User: The target is a nucleotidyltransferase domain-containing protein from Desulfosarcina ovata.

Target sequence: MSHLDQNSRNEPFDISVWQRTNEKKRQEREWQRLKVYDRTWEAIDRLKERYPFDAVYFFGSLTKPYKFFGSSDIDIGIEGLNKYLHYRFISDLTGLLKREIDVVRLEDCPFAGTIRKWGVQWKRRK

Starting minibinder: HETELQRQIREGIAFSREQKSDAQEELRNHLRKRGSSSPRSIKAIRELQALIDEFQRTIDRLQANL

This is the structural model for those sequences.
């Protein structure tokens, strides 16, 4: 039972109000996805100087329109980072983004090929 | 046979089912990767489950108006 129960109890059903409200909520989640994606892109840019890597790929729901939720992970594949820096990189990235981060080393990942093929590769923005 | 309102309601149901399915997929992915043992993981599971339940309640309300 959500905090919205007061509204559902006291109001007759109106399909047009529901449609607008549902679409607004859906668009708000999509705007949050785009915002998180941009912040993640910028965070990688900042960390590149301290954490030299050959490639970073984004994958999972962050890269899929309308499929990212407030508690969704940020899914990242990294290639060419010294393995002894891996957890330090995660710690710093988590500190910048303050949400669930899943970082896999492509060197150790059995689905690295899928990530390279279908993921979105980070590039420094101009 | 079908009124414009009924058509809109059925479209709303289909749309809400799609959103529920997307949230369920995200929950399954989370459990596959992290399990349920950390406080952060527990919070994420609860939030996804609450969202799934909200979509289901929306489906139920729409169905009641057919």

Model: None of these binders has been made or tested, so every structure and effect on binding is a prediction.

User: The first candidate puts K33E/F55M into the binder. What happens?

Model: Binder Lys33, on helix 1, forms salt bridges with target Asp73, Asp75 and Asp102, while Phe55, on helix 2, grazes target Arg29. The modelled interaction gets much weaker, and no reliable pose emerges. A glutamate facing that acidic cluster is probably repelled, though the two mutations are not separated.

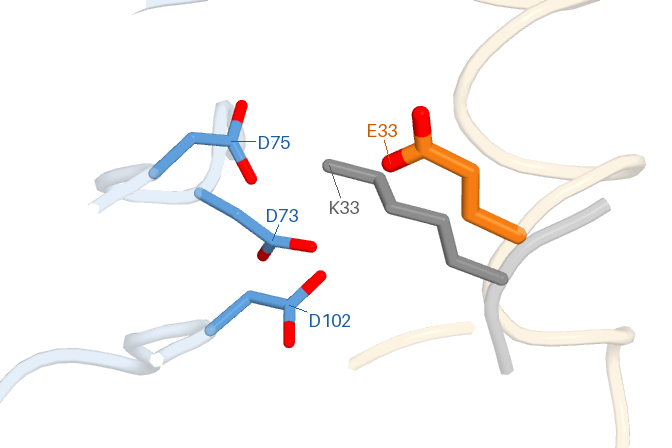
K33E is shown with the old side chain in gray, the new one in orange, and target Asp73, Asp75 and Asp102 in blue. The close-ups each come from a single predicted structure, whose polar contacts are dashed; the discussion ignores those that don't recur across predictions.

User: What about E26M?

Model: Glu26, on binder helix 1, hydrogen-bonds to target Ser61 and Ser72 and rests against Phe69 and Ser72. The predicted loss is large, leaving the binder's placement uncertain. Methionine likely cannot replace a carboxylate as a partner for serine hydroxyls.

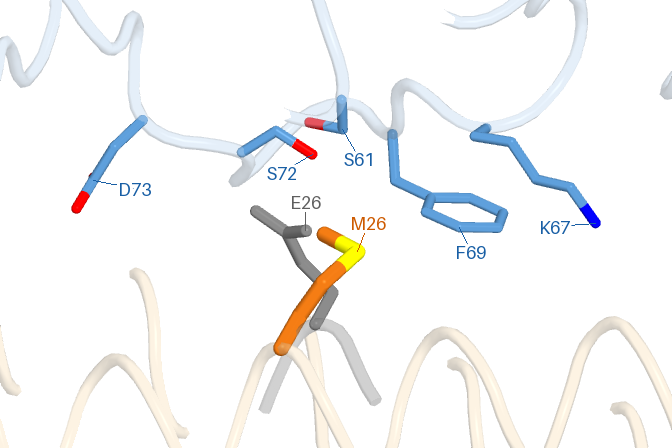
E26M is shown with target Ser61, Phe69 and Ser72.

User: How does D22N fare?

Model: Binder Asp22 lies against target Lys67 and Phe69, forming a salt bridge with the lysine. This candidate brings a large predicted loss and has no dependable pose. Asparagine is similar in size but neutral, which suggests that the charge pairing with Lys67 matters.

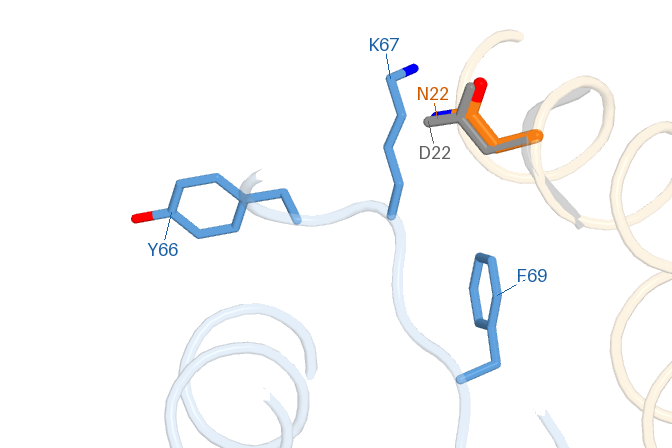
D22N is overlaid on the earlier pose beside target Tyr66, Lys67 and Phe69.

User: And L5I/A23L?

Model: On binder helix 1, Leu5 contacts target Ile15 and Ala23 sits against target Phe69. Together the mutations make the modelled interaction far weaker, with no trustworthy arrangement to inspect. Leucine may be too bulky for the space beside Phe69, but the branched isoleucine could also contribute.

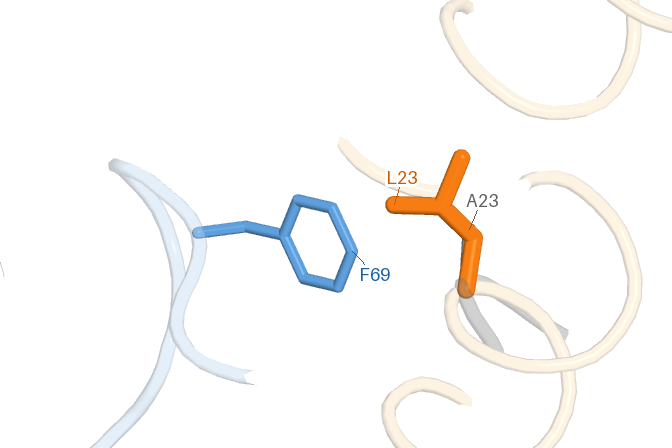
A23L appears next to target Phe69.

User: What does K33D/R40H do?

Model: Binder Lys33 pairs with the target's aspartate cluster, and Arg40, on helix 2, forms a salt bridge with target Glu100. A large predicted loss follows, and the binder cannot be placed with confidence. An acid at position 33 again seems a poor match for the aspartates, although histidine may also cost some attraction to Glu100.

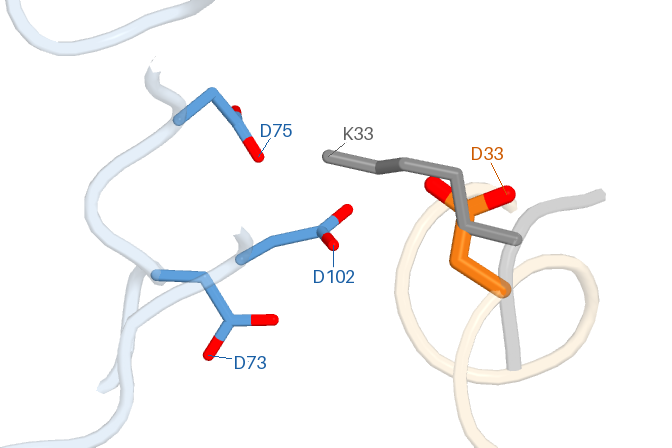
K33D is shown with target Asp73, Asp75 and Asp102.

User: How about E26D?

Model: This shortens the binder glutamate that reaches target Ser61, Ser72 and Phe69. The modelled interaction is about the same, so the starting design remains the baseline. Asp26 keeps only Ser72. Binder His30 and Glu47 gain hydrogen bonds to target Asp73 and Ser71, respectively, while binder Arg40 loses its salt bridge. Retaining a carboxylate may be why aspartate is tolerated where methionine is not.

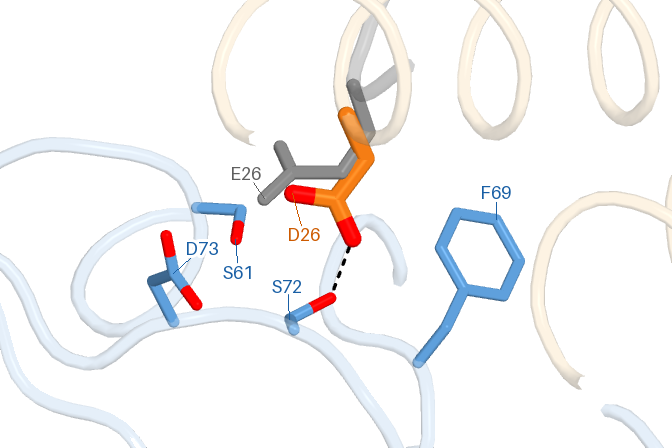
E26D appears among target Ser61, Phe69, Ser72 and Asp73.

User: What comes of L48F?

Model: Leu48, on binder helix 2, leans on target Phe69. The modelled interaction gets stronger, and L48F joins the baseline. Phe48 lies against target Ser71 instead, and binder Glu47 gains a hydrogen bond to that serine. The broad ring may fit this target loop more snugly.

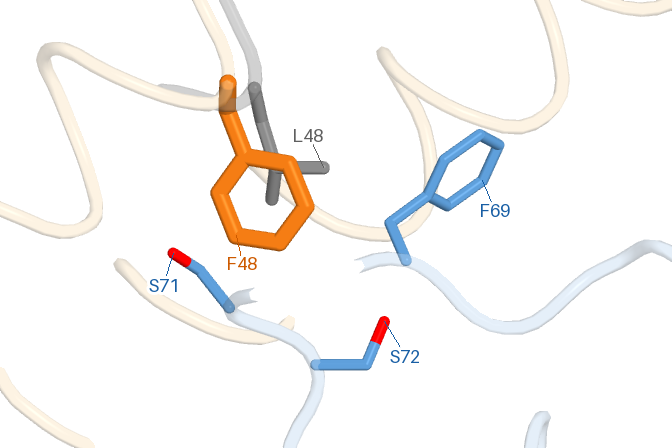
L48F is shown beside target Phe69, Ser71 and Ser72.

User: On that baseline, what does R61L do?

Model: Arg61, late in binder helix 2, touches target Leu4. The prediction is essentially unchanged, and the mutation is not kept. Leu61 contacts target Phe13, apparently trading one contact for another of similar worth.

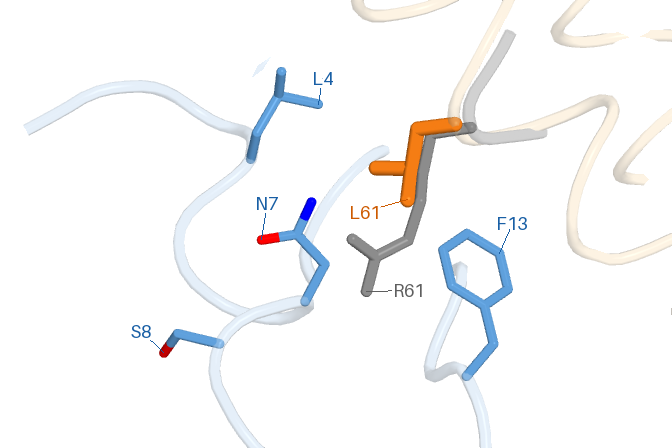
R61L is shown with target Leu4, Asn7, Ser8 and Phe13.

User: And A44V/L62Y?

Model: On binder helix 2, Ala44 just brushes target Ser71, and Leu62 nestles against target Phe13 and Trp18. The pair gives a large predicted loss. The binder shifts: Val44 has no lasting contact, Tyr62 only skims target Gln27, and binder Ile9 leaves target Ile15. Either larger side chain could be crowding the original fit.

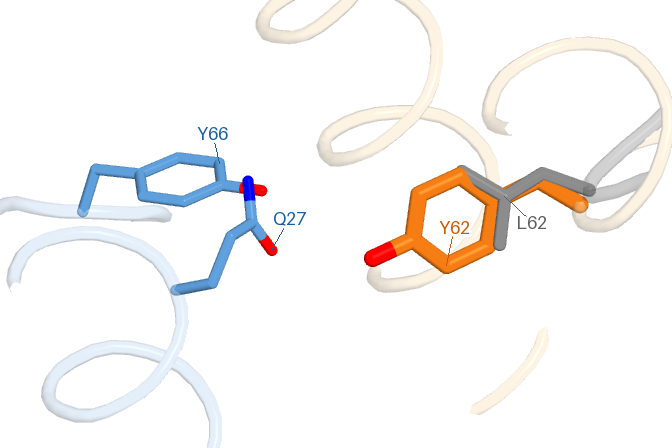
L62Y is shown near target Gln27 and Tyr66, with the old binder overlaid on the new pose.

User: What happens with R61Q?

Model: The baseline still has Arg61 against target Leu4. There is no clear predicted change, so arginine stays. Gln61 makes no persistent contact, and binder Ile9 loses its contact with target Ile15. Position 61 seems to contribute little.

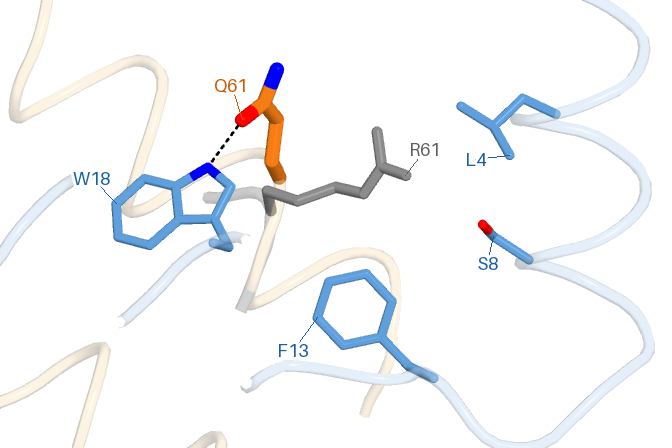
R61Q appears with target Leu4, Ser8, Phe13 and Trp18.

User: How does Q8F do?

Model: Gln8, early in binder helix 1, rests on target Ile15. The modelled interaction becomes much weaker. Phe8 contacts target Ile15 and Gln19, but binder Leu5 loses Ile15, and binder Ile9 and Asn65 lose target Phe13, with Asn65 moving onto Ile15. The ring probably makes its contacts at the expense of the surrounding packing.

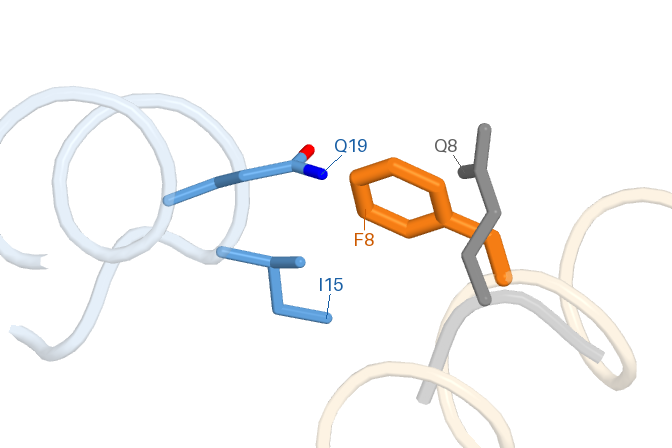
Q8F is shown beside target Ile15 and Gln19.

User: What about T58D?

Model: Thr58, on binder helix 2, lies against target Trp18. The result is a predicted gain, and the baseline now carries L48F/T58D. Asp58 keeps that packing and adds a hydrogen bond to Trp18, plausibly because a carboxylate suits the indole NH. Elsewhere, binder Phe15 picks up target Asn22, while binder Ile9 loosens from target Ile15.

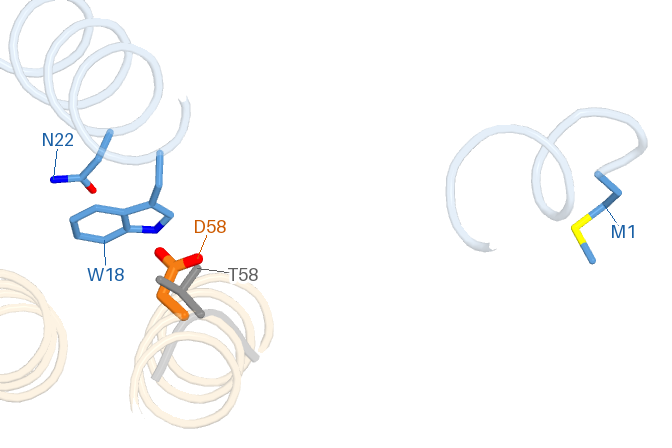
T58D is shown with target Met1, Trp18 and Asn22.

User: What follows from R34A/E47D?

Model: Binder Arg34 forms salt bridges with target Asp73 and Glu100 and hydrogen-bonds to the backbone of Ile101; binder Glu47 bonds to target Ser71. The modelled interaction holds roughly steady, and neither mutation is adopted. Ala34 has no stable contact, while Asp47 retains Ser71. The binder also loses Arg40's salt bridge and Asp58's hydrogen bond, but its His30 now bonds to target Asp73, which may partly compensate.

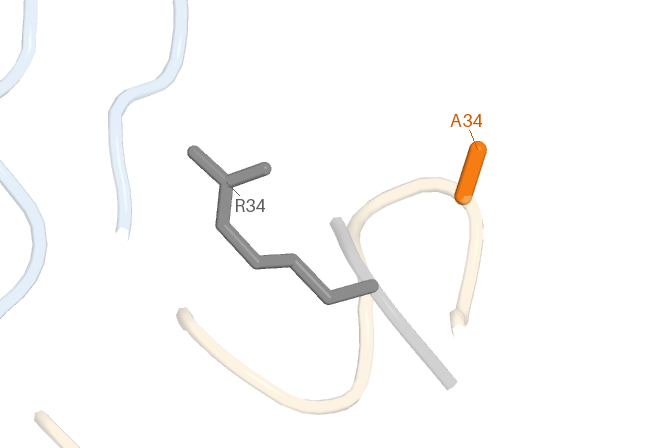
R34A is shown with the old binder overlaid on the new pose and no target residue near enough to draw.

User: And R34N/D58K?

Model: Binder Arg34 engages target Asp73, Glu100 and Ile101, and binder Asp58 bonds to target Trp18. Here the predicted loss is large. Asn34 hardly reaches Asp73. Lys58 touches Trp18 and bonds to target Asn22 but sits near target Lys25, and binder Phe15 and Gln19 both lose Asn22. Repulsion between the lysines is a plausible cause, given that the Ala34 candidate holds up, but D58K is not examined alone.

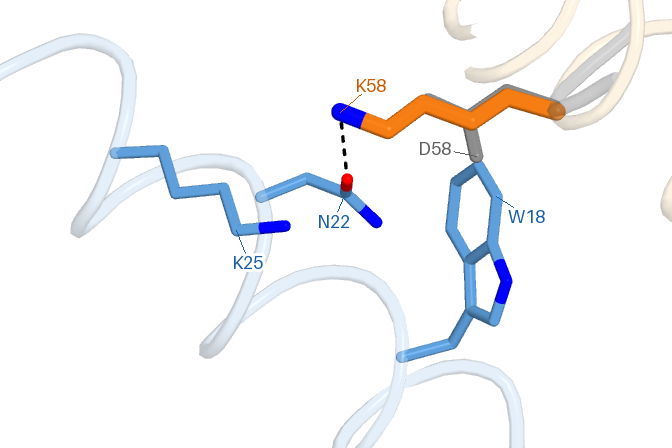
D58K is shown with target Trp18, Asn22 and Lys25, the old binder overlaid on the new pose.

User: What does L5R change?

Model: Binder Leu5 makes a hydrophobic contact with target Ile15. Predicted binding stays about level, and the baseline stands. Arg5 only grazes target Phe13 and Ile15, but binder Gln8 and Ile9 settle against Ile15, perhaps covering for the leucine.

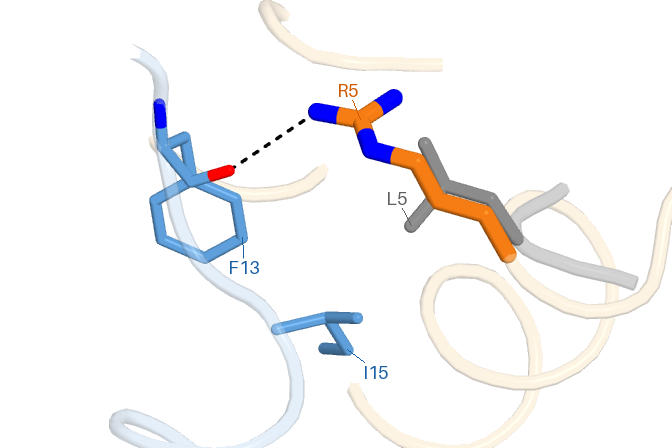
L5R appears beside target Phe13 and Ile15.

User: How about L5V/I9L?

Model: Binder Leu5 sits on target Ile15, while binder Ile9 lightly touches target Phe13 and Ile15. Neither a predicted gain nor a loss emerges, so the pair is left out. Val5 keeps Ile15, Leu9 packs against both residues, and binder Gln8 adds target Ile15 and Gln19. The added contacts bring no evident benefit, suggesting that several aliphatic shapes serve here.

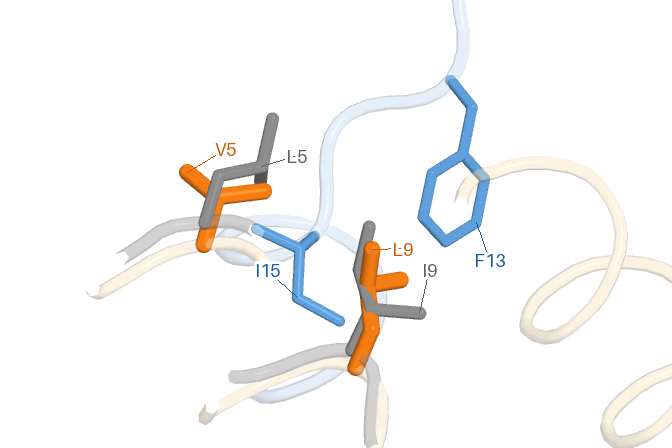
L5V/I9L is shown with target Phe13 and Ile15.

User: What is predicted for D22S/K33L?

Model: Binder Asp22 pairs with target Lys67 and touches Phe69, and binder Lys33 bridges the target's aspartates. The modelled interaction gets weaker. Ser22 hydrogen-bonds to Lys67 and still touches Phe69, while Leu33 merely rests on target Asp102. Binder Glu18 takes up a salt bridge with Lys67, and binder His30 and Arg34 add contacts to target Asp73 and Glu100, respectively. These probably offset only part of the lost charge pairing, and the cost cannot be assigned to either mutation.

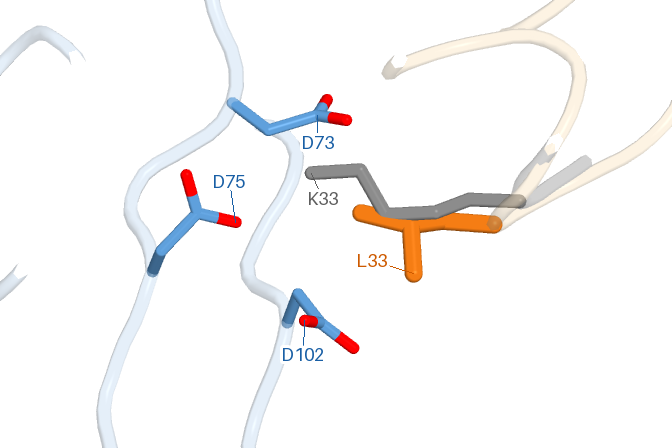
K33L is shown with target Asp73, Asp75 and Asp102.

User: And F15L/L27K?

Model: On binder helix 1, Phe15 lies against target Asn22 and Arg26, while Leu27 has no consistent target contact. This candidate yields a predicted gain, and both mutations enter the baseline. Leu15 keeps only Arg26, and Lys27 finds no steady partner. The contacts do not explain the gain or show which mutation supplies it.

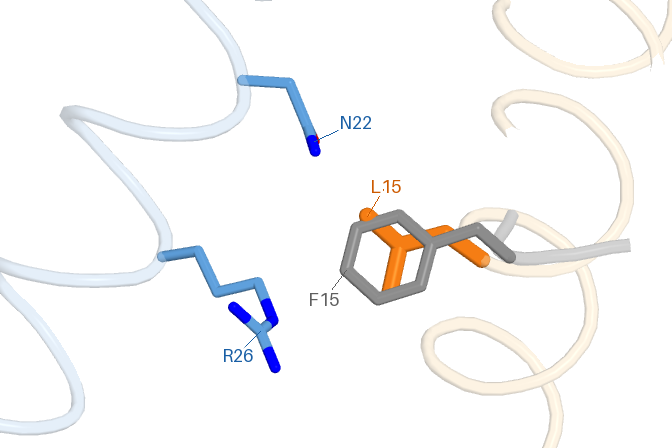
F15L appears beside target Asn22 and Arg26.

User: What does R61Q do on this baseline?

Model: Binder Arg61 now only brushes target Leu4. The modelled interaction is much the same, and the mutation is not carried forward. Gln61 rests on target Phe13, again suggesting a tolerant position.

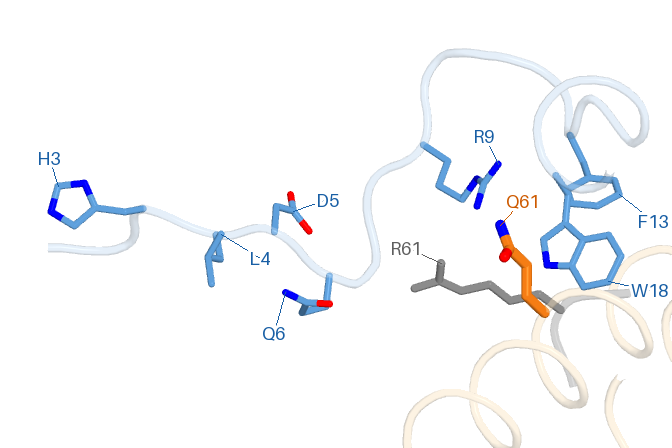
R61Q is shown among target residues including Leu4, Phe13 and Trp18.

User: Which design comes out best, and what does this target want from a binder?

Model: The best carries F15L/L27K/L48F/T58D, with a confidently modelled interface and a large predicted gain over the start.

Final sequence: HETELQRQIREGIALSREQKSDAQEEKRNHLRKRGSSSPRSIKAIREFQALIDEFQRDIDRLQANL

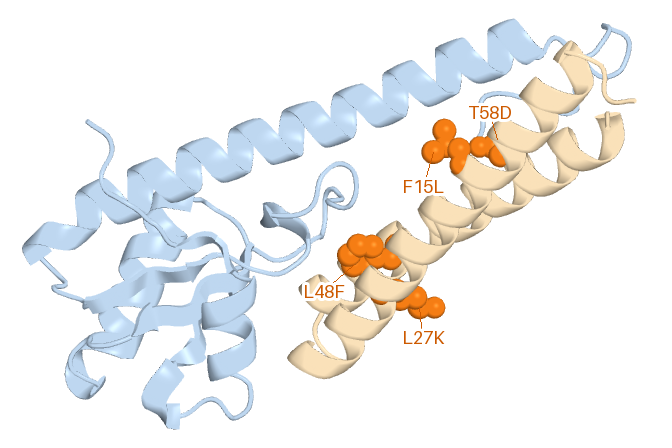
The whole final complex shows the target in pale blue, the binder in pale orange and the side chains that differ from the start as orange spheres.

The predictions favor matched polar chemistry along binder helix 1: lysine at 33 for the target's aspartate cluster, aspartate at 22 for target Lys67, and a carboxylate of either length at 26 for target Ser72. On helix 2 they favor phenylalanine at 48 against target Ser71 and aspartate at 58 beside target Trp18. Leu15 and Lys27 are supported only as a pair.

Hydrophobic packing completes the modelled interface, with binder Ala23, Leu51 and Phe55 around target Phe69, and binder Leu62 on target Phe13 and Trp18. Binder positions 5, 9 and 61 appear more forgiving, and even Arg34 can give way to alanine alongside E47D.

The predictions argue against asparagine at 22, methionine at 26 and phenylalanine at 8. Less certainly, because the evidence comes from paired mutations, they also disfavor an acid at 33, a positive charge at 58 near target Lys25, and extra bulk at 23, 44 or 62.